Student: How does a binder grip a surface where acidic and polar groups, which are costly to strip of water, lie among small hydrophobic patches? That is the problem posed by this site on a DUF6482 family protein from Alteromonadaceae.

The target sequence is: MRYKLSVVVSKQVSIDLLEVQSFESNVYLVKLTINGVEGLLYGDTDSPVRFMSANQIRETFENNAIQDAYLIHQSYYDEMIGNPPSANEPMRIPFSMSLPY

The starting nanobody is: QVQLQESGGGLVQAGGSLRLSCAASGSNGRFSIMGWYRQAPGKEREFVATILRSGLAEYADSVKGRFTISRDNAKNTVYLQMNSLKPEDTAVYYCAVTLPTTDLSGPIYSYWGQGTQVTVSS

The two are predicted to dock like this:
Amino acid sequence: MRYKLSVVVSKQVSIDLLEVQSFESNVYLVKLTINGVEGLLYGDTDSPVRFMSANQIRETFENNAIQDAYLIHQSYYDEMIGNPPSANEPMRIPFSMSLPY
Amino acid sequence: QVQLQESGGGLVQAGGSLRLSCAASGSNGRFSIMGWYRQAPGKEREFVATILRSGLAEYADSVKGRFTISRDNAKNTVYLQMNSLKPEDTAVYYCAVTLPTTDLSGPIYSYWGQGTQVTVSS
């Protein structure tokens, strides 16, 4: 499923779950669950929206009702050492939608 | 009613630069999305760039690296810095803005400007 950023923001869509996917390149992607349907957030160019900071995400959705939000990290181990990442559970950290200022 | 006034268009030689501005008046609204579209003669209106209040920006592939969108939220004004202009950039440039609404069936952009002509000569 794909959710279009311009629609979600302009129509003030109510969001059940917002998941921030953090990558080690300081790139953030967002997955939204709306009415039980999970989807990745896309722009007008049919590319995934790349946020540059956590605050940019908070400001982008300032007018949306958001029930829950989490920051999701995937960790990897170097497979040459032989240890897999933490098993079936990525790290989920509560993500505050409140602006720090 | 919101009114959008574009400015900064004109005639410029290929390789030149122009800066477009669009000021929104007639509302105290906080526009969620501000953007630029363009229409060349005989073509459909096409996306150029958008920017959200958060500063998150998107660009059409044809203008990436040459155009920069910005906004001043206090002035409800959006700008388009156009560098390395090409004859293919010749068009009427329109600004558009969105006031957030709960009406899921309506258009994305609430208001459109009247347009400003940009002509790039070879």
């Amino acid at each position: 499923m794909r959710y279009k950023l311009s629609v979600v923001v302009s129509k003030q869509v109510s969001i059940d779950l917002l998941e921030v996917q953090s990558f080690e390149s300081n790139v953030y992607l967002v997955k939204l669950t709306i009415n039980g349907v999970e989807g990745l957030l896309y722009g007008d160019t049919d590319s995934p929206v790349r946020f540059m900071s956590a605050n940019q995400i908070r400001e982008t959705f300032e007018n949306n009702a958001i029930q829950d939000a989490y920051l999701i990290h995937q960790s990897y181990y170097d497979e040459m050492i032989g240890n897999p990442p933490s098993a079936n559970e990525p790290m989920r950290i509560p993500f505050s939608m409140s602006l720090p200022y | 009613q919101v009114q959008l006034q574009e400015s900064g268009g004109g005639l410029v030689q290929a390789g030149g630069s122009l800066r477009l501005s669009c000021a929104a008046s007639g509302s105290n609204g906080r526009f969620s999305i501000m953007g630029w579209y363009r229409q060349a003669p005989g073509k459909e209106r096409e996306f150029v760039a958008t920017i959200l209040r958060s500063g998150l920006a998107e660009y059409a592939d044809s203008v990436k690296g040459r155009f920069t969108i910005s906004r001043d939220n206090a002035k409800n004004t959006v700008y388009l810095q156009m560098n390395s202009l090409k004859p293919e950039d010749t068009a009427v440039y329109y600004c558009a803005v969105t006031l957030p609404t709960t009406d899921l069936s309506g258009p994305i952009y609430s208001y459109w400007g009247q347009g400003t002509q940009v002509t790039v000569s070879s």

Tutor: It needs to cover the greasy patches while giving buried polar groups hydrogen-bond partners. All structures and binding effects here are computed, not measured in a laboratory. Numbering runs sequentially along each chain, without an antibody scheme, and edits always belong to the binder.

At the start, R30 in CDR1 and R53 in CDR2 form salt bridges with target E62. CDR2 also covers the patch around target F51 and T60, while CDR3 runs along target S6 to Q12.

Student: What does P107G do in CDR3?

Tutor: Predicted binding is unchanged. Glycine keeps proline's backbone hydrogen bond to target K11, so the ring seems dispensable. Binder G106 loses its bond to K11, while E58 gains contacts with target D44 and T45. The starting sequence remains the working design.

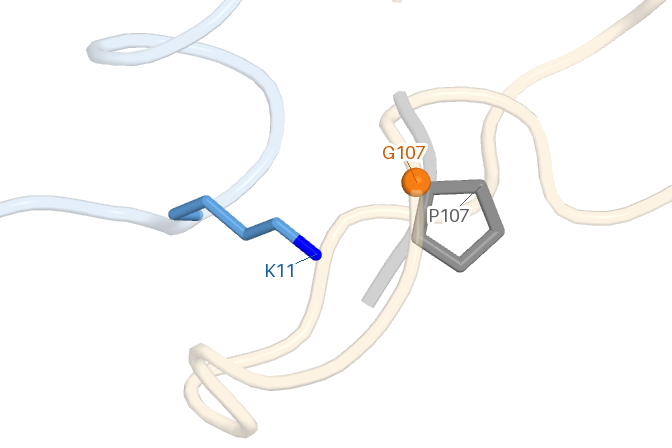
P107G beside target K11, with the old side chain gray, the new one orange and target residues blue. In every panel, a dashed line is a polar contact in that particular model; the description keeps to bonds found in a majority of the models.

Student: What about S54D/E58N in CDR2 with S105Y in CDR3?

Tutor: Predicted affinity decreases sharply, and no reliable pose emerges. S54 packs against target E59 and T60 and hydrogen-bonds to T60, so aspartate there may be repelled by E59. The variant also replaces E58, which bonds to the backbone of target D44, and enlarges S105 near K11, leaving the cause uncertain.

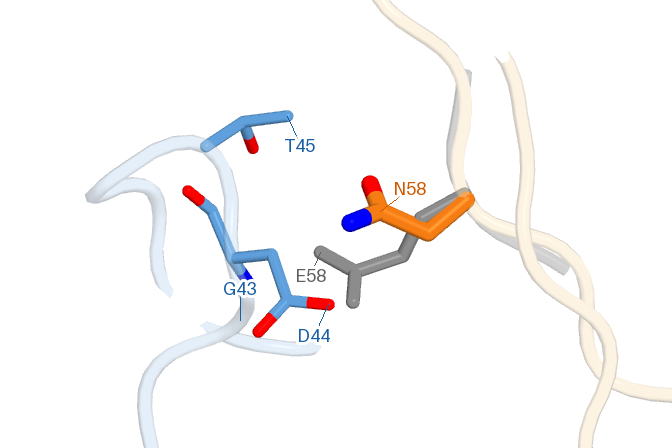
E58N near target G43, D44 and T45, with the variant laid onto the earlier pose.

Student: And S54F/L104F/G106K?

Tutor: Predicted binding is greatly reduced, with no dependable placement of the binder. Phenylalanine cannot supply the hydroxyl that S54 offers target T60. In CDR3, L104 and G106 both meet target K11, where a ring could crowd and another lysine could be repelled.

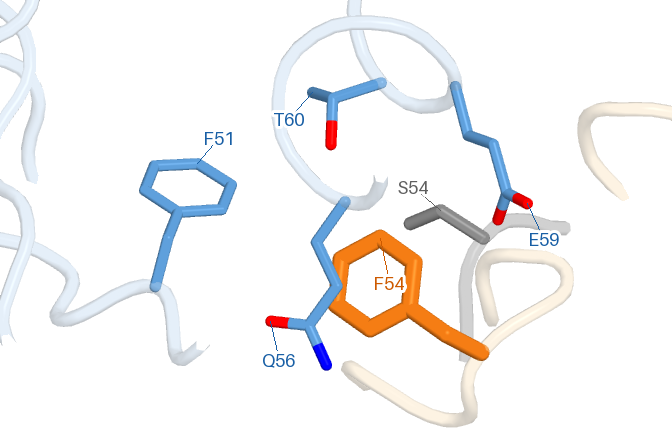
S54F with target F51, Q56, E59 and T60.

Student: What happens with A57T in CDR2?

Tutor: Predicted affinity increases, and this becomes the working design. Neither residue makes steady contact with the target. Neighbouring E58 now packs against target D44 and T45 and hydrogen-bonds to T45's side chain and backbone. Those contacts also appear with P107G, without benefit, so they don't fully explain the gain. Threonine's branched side chain may steady the local strand.

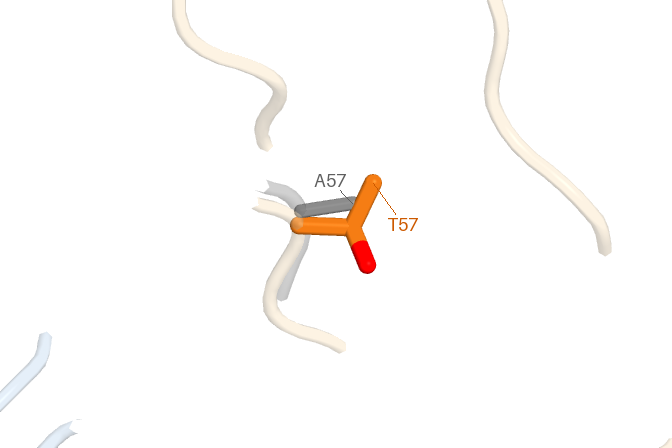
A57T, with no target residue close enough to be drawn.

Student: With T57 in place, how does S54N/L56S/P100L fare?

Tutor: Predicted binding is much reduced, and the pose is uncertain. L56 rests on target V49, F51 and Q56, a partly hydrophobic surface that serine would cover poorly. Changing S54 at target T60, or the rigid P100 against target Q12, could also contribute.

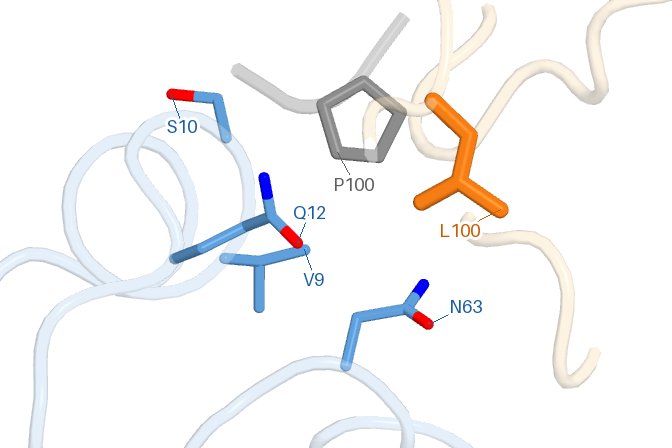
P100L near target V9, S10, Q12 and N63, with the variant laid onto the earlier pose.

Student: What of S32G/T50N/T101V, one edit in each CDR?

Tutor: Predicted affinity decreases steeply. N50 gains a hydrogen bond to target D44, which threonine only grazes, and position 32 has no steady contact either way. However, V101 lacks T101's backbone-to-backbone bond with target S10, and binder P107 loses its bond to K11. Valine has threonine's shape without the hydroxyl, so a shift in CDR3 may outweigh the new bond.

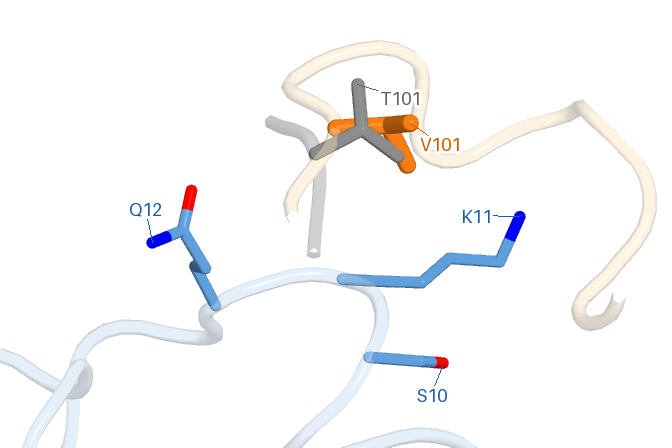
T101V beside target S10, K11 and Q12.

Student: What does I108P do by itself in CDR3?

Tutor: It greatly reduces predicted binding. Isoleucine packs against target S6 and V7, whereas proline reaches only S6. This single edit suggests that hydrophobic cover of V7 matters, although proline also removes a backbone NH and may distort the loop.

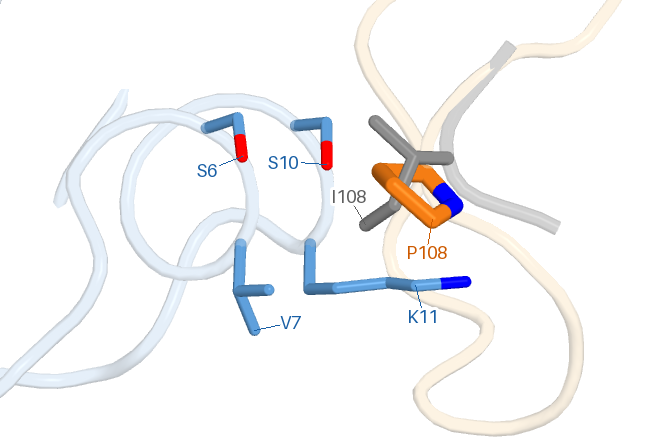
I108P with target S6, V7, S10 and K11.

Student: How about S32A/Y109E/S110A?

Tutor: There is a large decrease in predicted affinity, and no trustworthy pose. S32 and S110 have no steady target contact, and Y109 only brushes target D44, so the contacts explain little. Glutamate might repel D44, or losing the aromatic ring might unsettle CDR3.

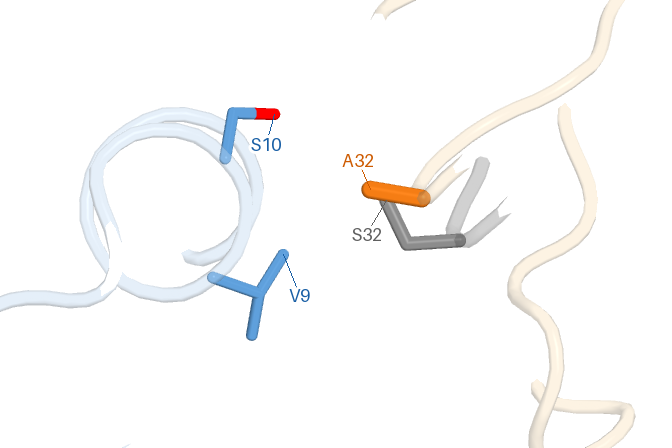
S32A near target V9 and S10.

Student: And L56N/E58M/P107L?

Tutor: Predicted binding is heavily reduced, and the binder cannot be placed with confidence. Asparagine puts a polar amide where L56 covers target V49 and F51. Methionine removes the like charge near target D44, but also the carboxylate available for hydrogen bonds to that loop. The effect of leucine at 107, by target K11, can't be separated from these.

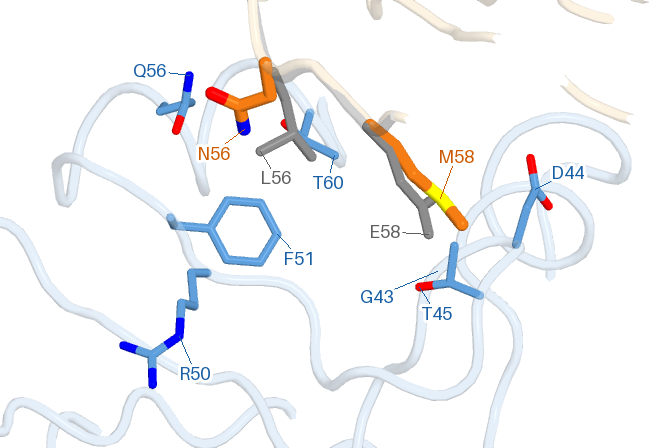
E58M and L56N near target D44, T45, F51 and Q56, with the variant laid onto the earlier pose.

Student: What comes of Y59T/L104D/G106A?

Tutor: Predicted binding is essentially unchanged, so the working design stays. Binder position 59 grazes target T45 either way. D104 only skims target K11, where leucine packs, and forms no salt bridge. A106 retains the backbone bond to K11, though P107 loses its own. Leucine's packing here seems expendable, unless the other edits compensate.

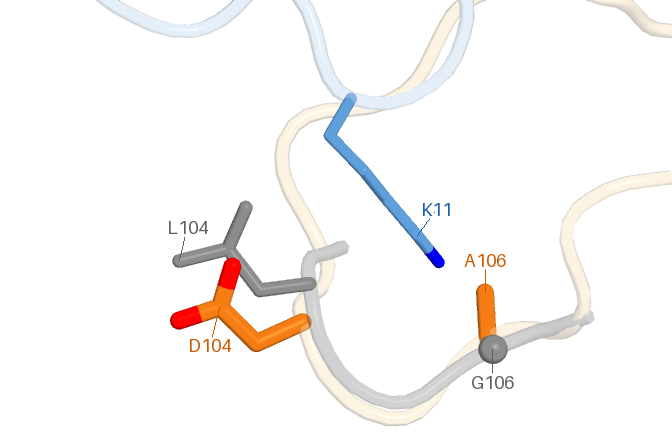
G106A and L104D beside target K11.

Student: What about S32G/S54R/D103Y?

Tutor: Predicted affinity decreases greatly, without a credible pose. Arginine might seem a match for target E59, but it is far longer than the serine fitted against T60. D103 bonds to target K11 through its backbone, and tyrosine could reshape that turn. Glycine at 32 adds flexibility, another possible cost.

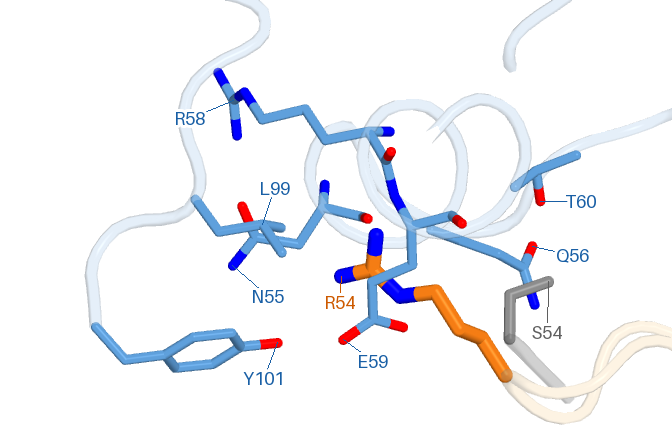
S54R near target Q56, R58, E59 and T60, with the variant laid onto the earlier pose.

Student: How does L104F/P107G/I108H turn out?

Tutor: Predicted binding is strongly reduced, and the pose is unresolved. P107G is neutral in the starting design, which points toward the other edits. Histidine brings a polar ring to I108's place on target S6 and V7, and phenylalanine adds bulk beside K11.

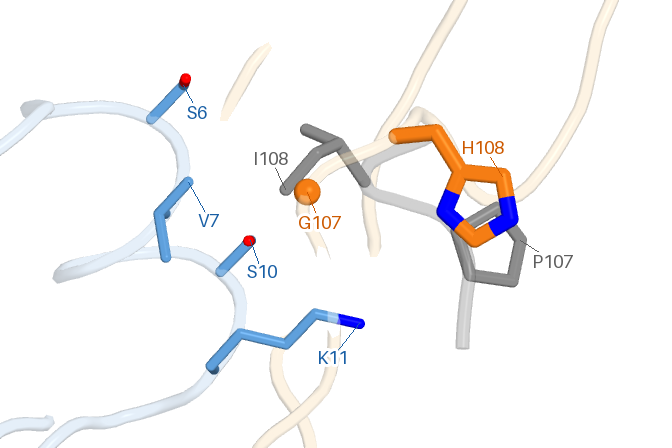
I108H and P107G near target S6, V7, S10 and K11, with the variant laid onto the earlier pose.

Student: And L56I/D103N/I108S?

Tutor: Predicted affinity decreases substantially, again with no reliable pose. Serine offers little to cover target V7. The other edits look mild, but isoleucine branches earlier than leucine and may fit target F51 differently, while asparagine removes a negative charge near target K11.

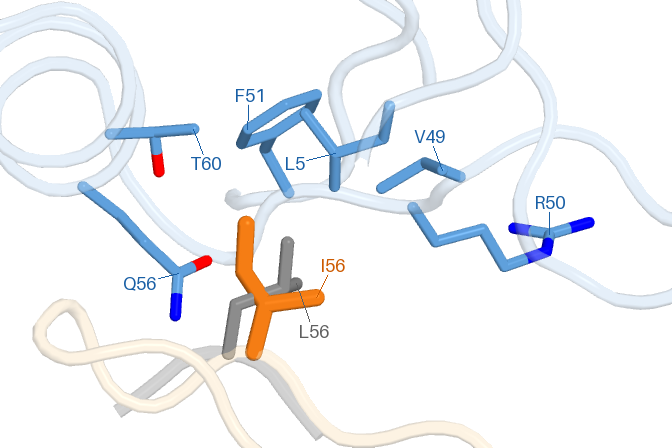
L56I with target L5, V49, F51, Q56 and T60.

Student: What does T101S/L104P/I108V do to CDR3?

Tutor: Predicted binding is greatly reduced. S101 keeps the backbone bond to target S10 and adds one to Q12, but P104 only brushes K11 and Q12, and V108 sits on S10 and K11 instead of S6 and V7. Binder T98 leaves S10, and framework F47 loses its packing on target D44 and T45. The binder appears to shift, perhaps because the serine or proline reshapes the loop.

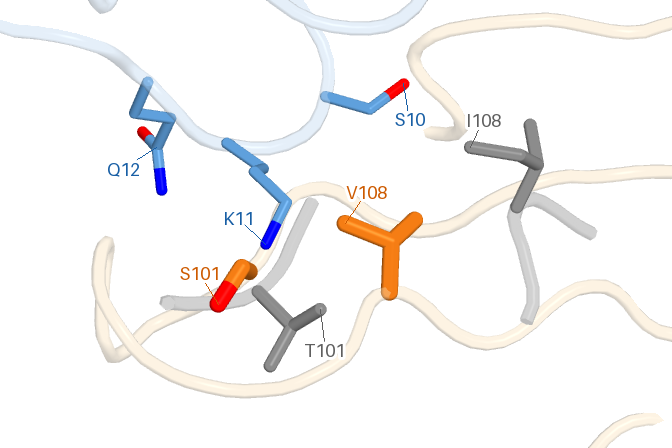
I108V and T101S by target S10, K11 and Q12, with the old binder laid onto the new pose.

Student: And L104V/P107G/I108V?

Tutor: Predicted binding is improved, making this the working design. Here V108 keeps isoleucine's place on target S6 and V7. V104 touches K11 only lightly, G107 preserves its backbone bond to K11, and binder S105 gains one. Smaller side chains and a flexible glycine may let the loop settle around that lysine, but no single edit can take the credit.

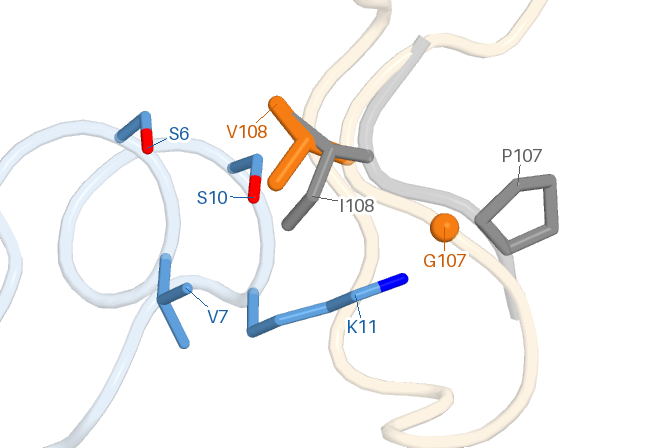
I108V and P107G with target S6, V7, S10 and K11.

Student: From there, what about S32N/T101S/D103S?

Tutor: Predicted affinity decreases sharply. Position 32 still grazes target V9, but S101 loses the backbone bond to S10, and both S103 and S105 lack the former bonds to K11. Binder L52 also leaves target T60. New packing of I33 on target V9 and P100 on target N63 evidently doesn't compensate. The side chains of T101 and D103 may help position the loop's backbone.

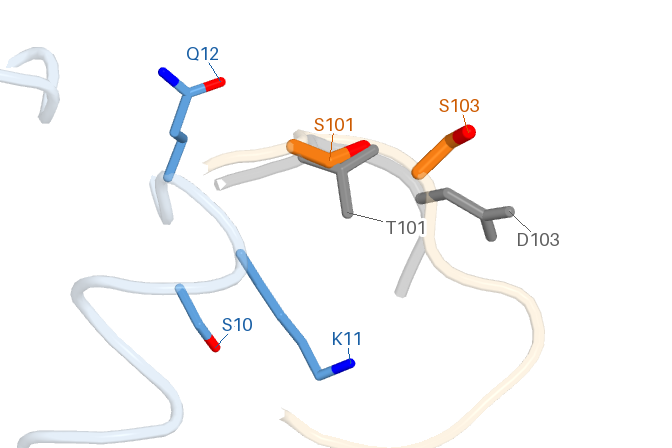
T101S and D103S beside target S10, K11 and Q12.

Student: How does T98V/T101S/S110T fare?

Tutor: Predicted binding is much reduced, with no convincing pose. T98 packs against target S10 and T101 bonds to its backbone, so removing a hydroxyl from one and a methyl from the other may disturb the same spot. S110 has no steady contact to lose.

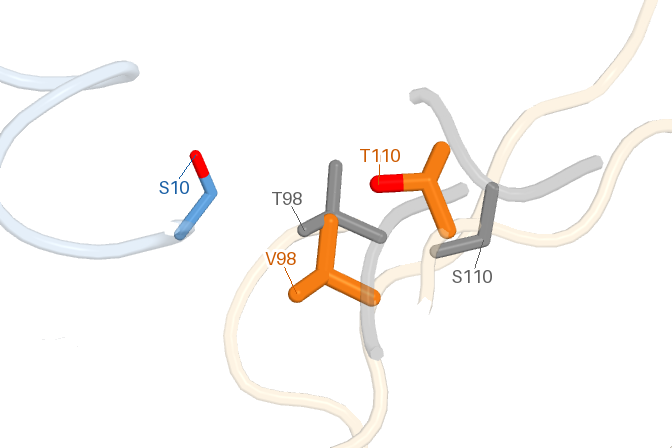
T98V and S110T, with target S10.

Student: What about L52I/Y59K/D103Y?

Tutor: Predicted affinity decreases by a wide margin, and the pose is uncertain. L52 packs on target L5 and T60, where different branching could spoil the fit. Y59 only grazes target T45, while D103Y again alters the turn at K11. Their shares of the loss are unknown.

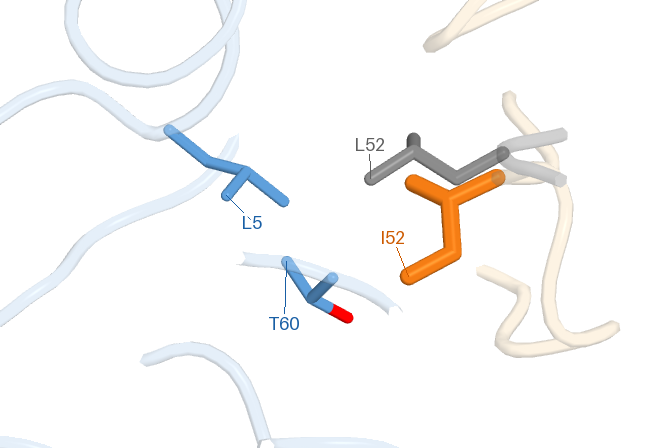
L52I with target L5 and T60.

Student: Which design is best overall?

Tutor: The one carrying A57T/L104V/P107G/I108V. Its predicted binding is greatly improved over the start, although the modelled interface is only moderately confident.

Its sequence is: QVQLQESGGGLVQAGGSLRLSCAASGSNGRFSIMGWYRQAPGKEREFVATILRSGLTEYADSVKGRFTISRDNAKNTVYLQMNSLKPEDTAVYYCAVTLPTTDVSGGVYSYWGQGTQVTVSS

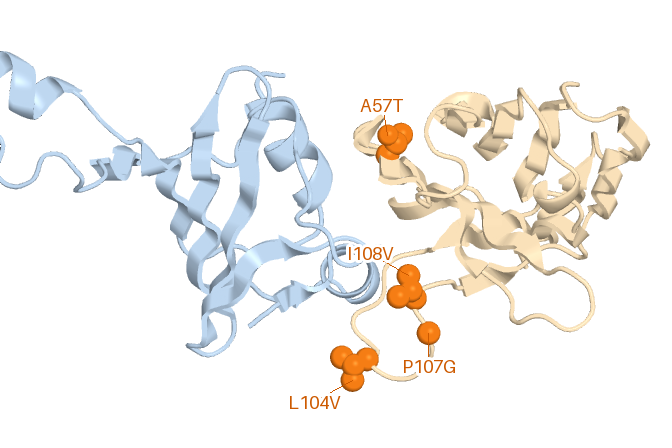
The final complex, with the target pale blue, the binder pale orange and side chains that differ from the start as orange spheres.

Student: So what does this target want from a binder?

Tutor: The predictions favor aliphatic side chains on its hydrophobic patches: L52 on target L5 and T60, L56 on target V49 and F51, and valine or isoleucine at 108 on target S6 and V7. Around these, the best design keeps R30 and R53 paired with target E62, a small hydroxyl at 54 for target T60, and E58 bonded to the target's D44–T45 loop. Threonine is favored at 57, apparently indirectly.

Target S10 and K11 are held largely through the binder's backbone. There the predictions favor retaining T101 and D103, with V104, G107 and V108 as a set.

They argue most directly against proline at 108. Polar residues at 56 or 108, a ring at 104, and replacements of S54, T101 or D103 also look unfavorable, though that evidence comes from combined edits. Even a conservative change deserves caution if it could move the CDR3 backbone away from target S10 and K11.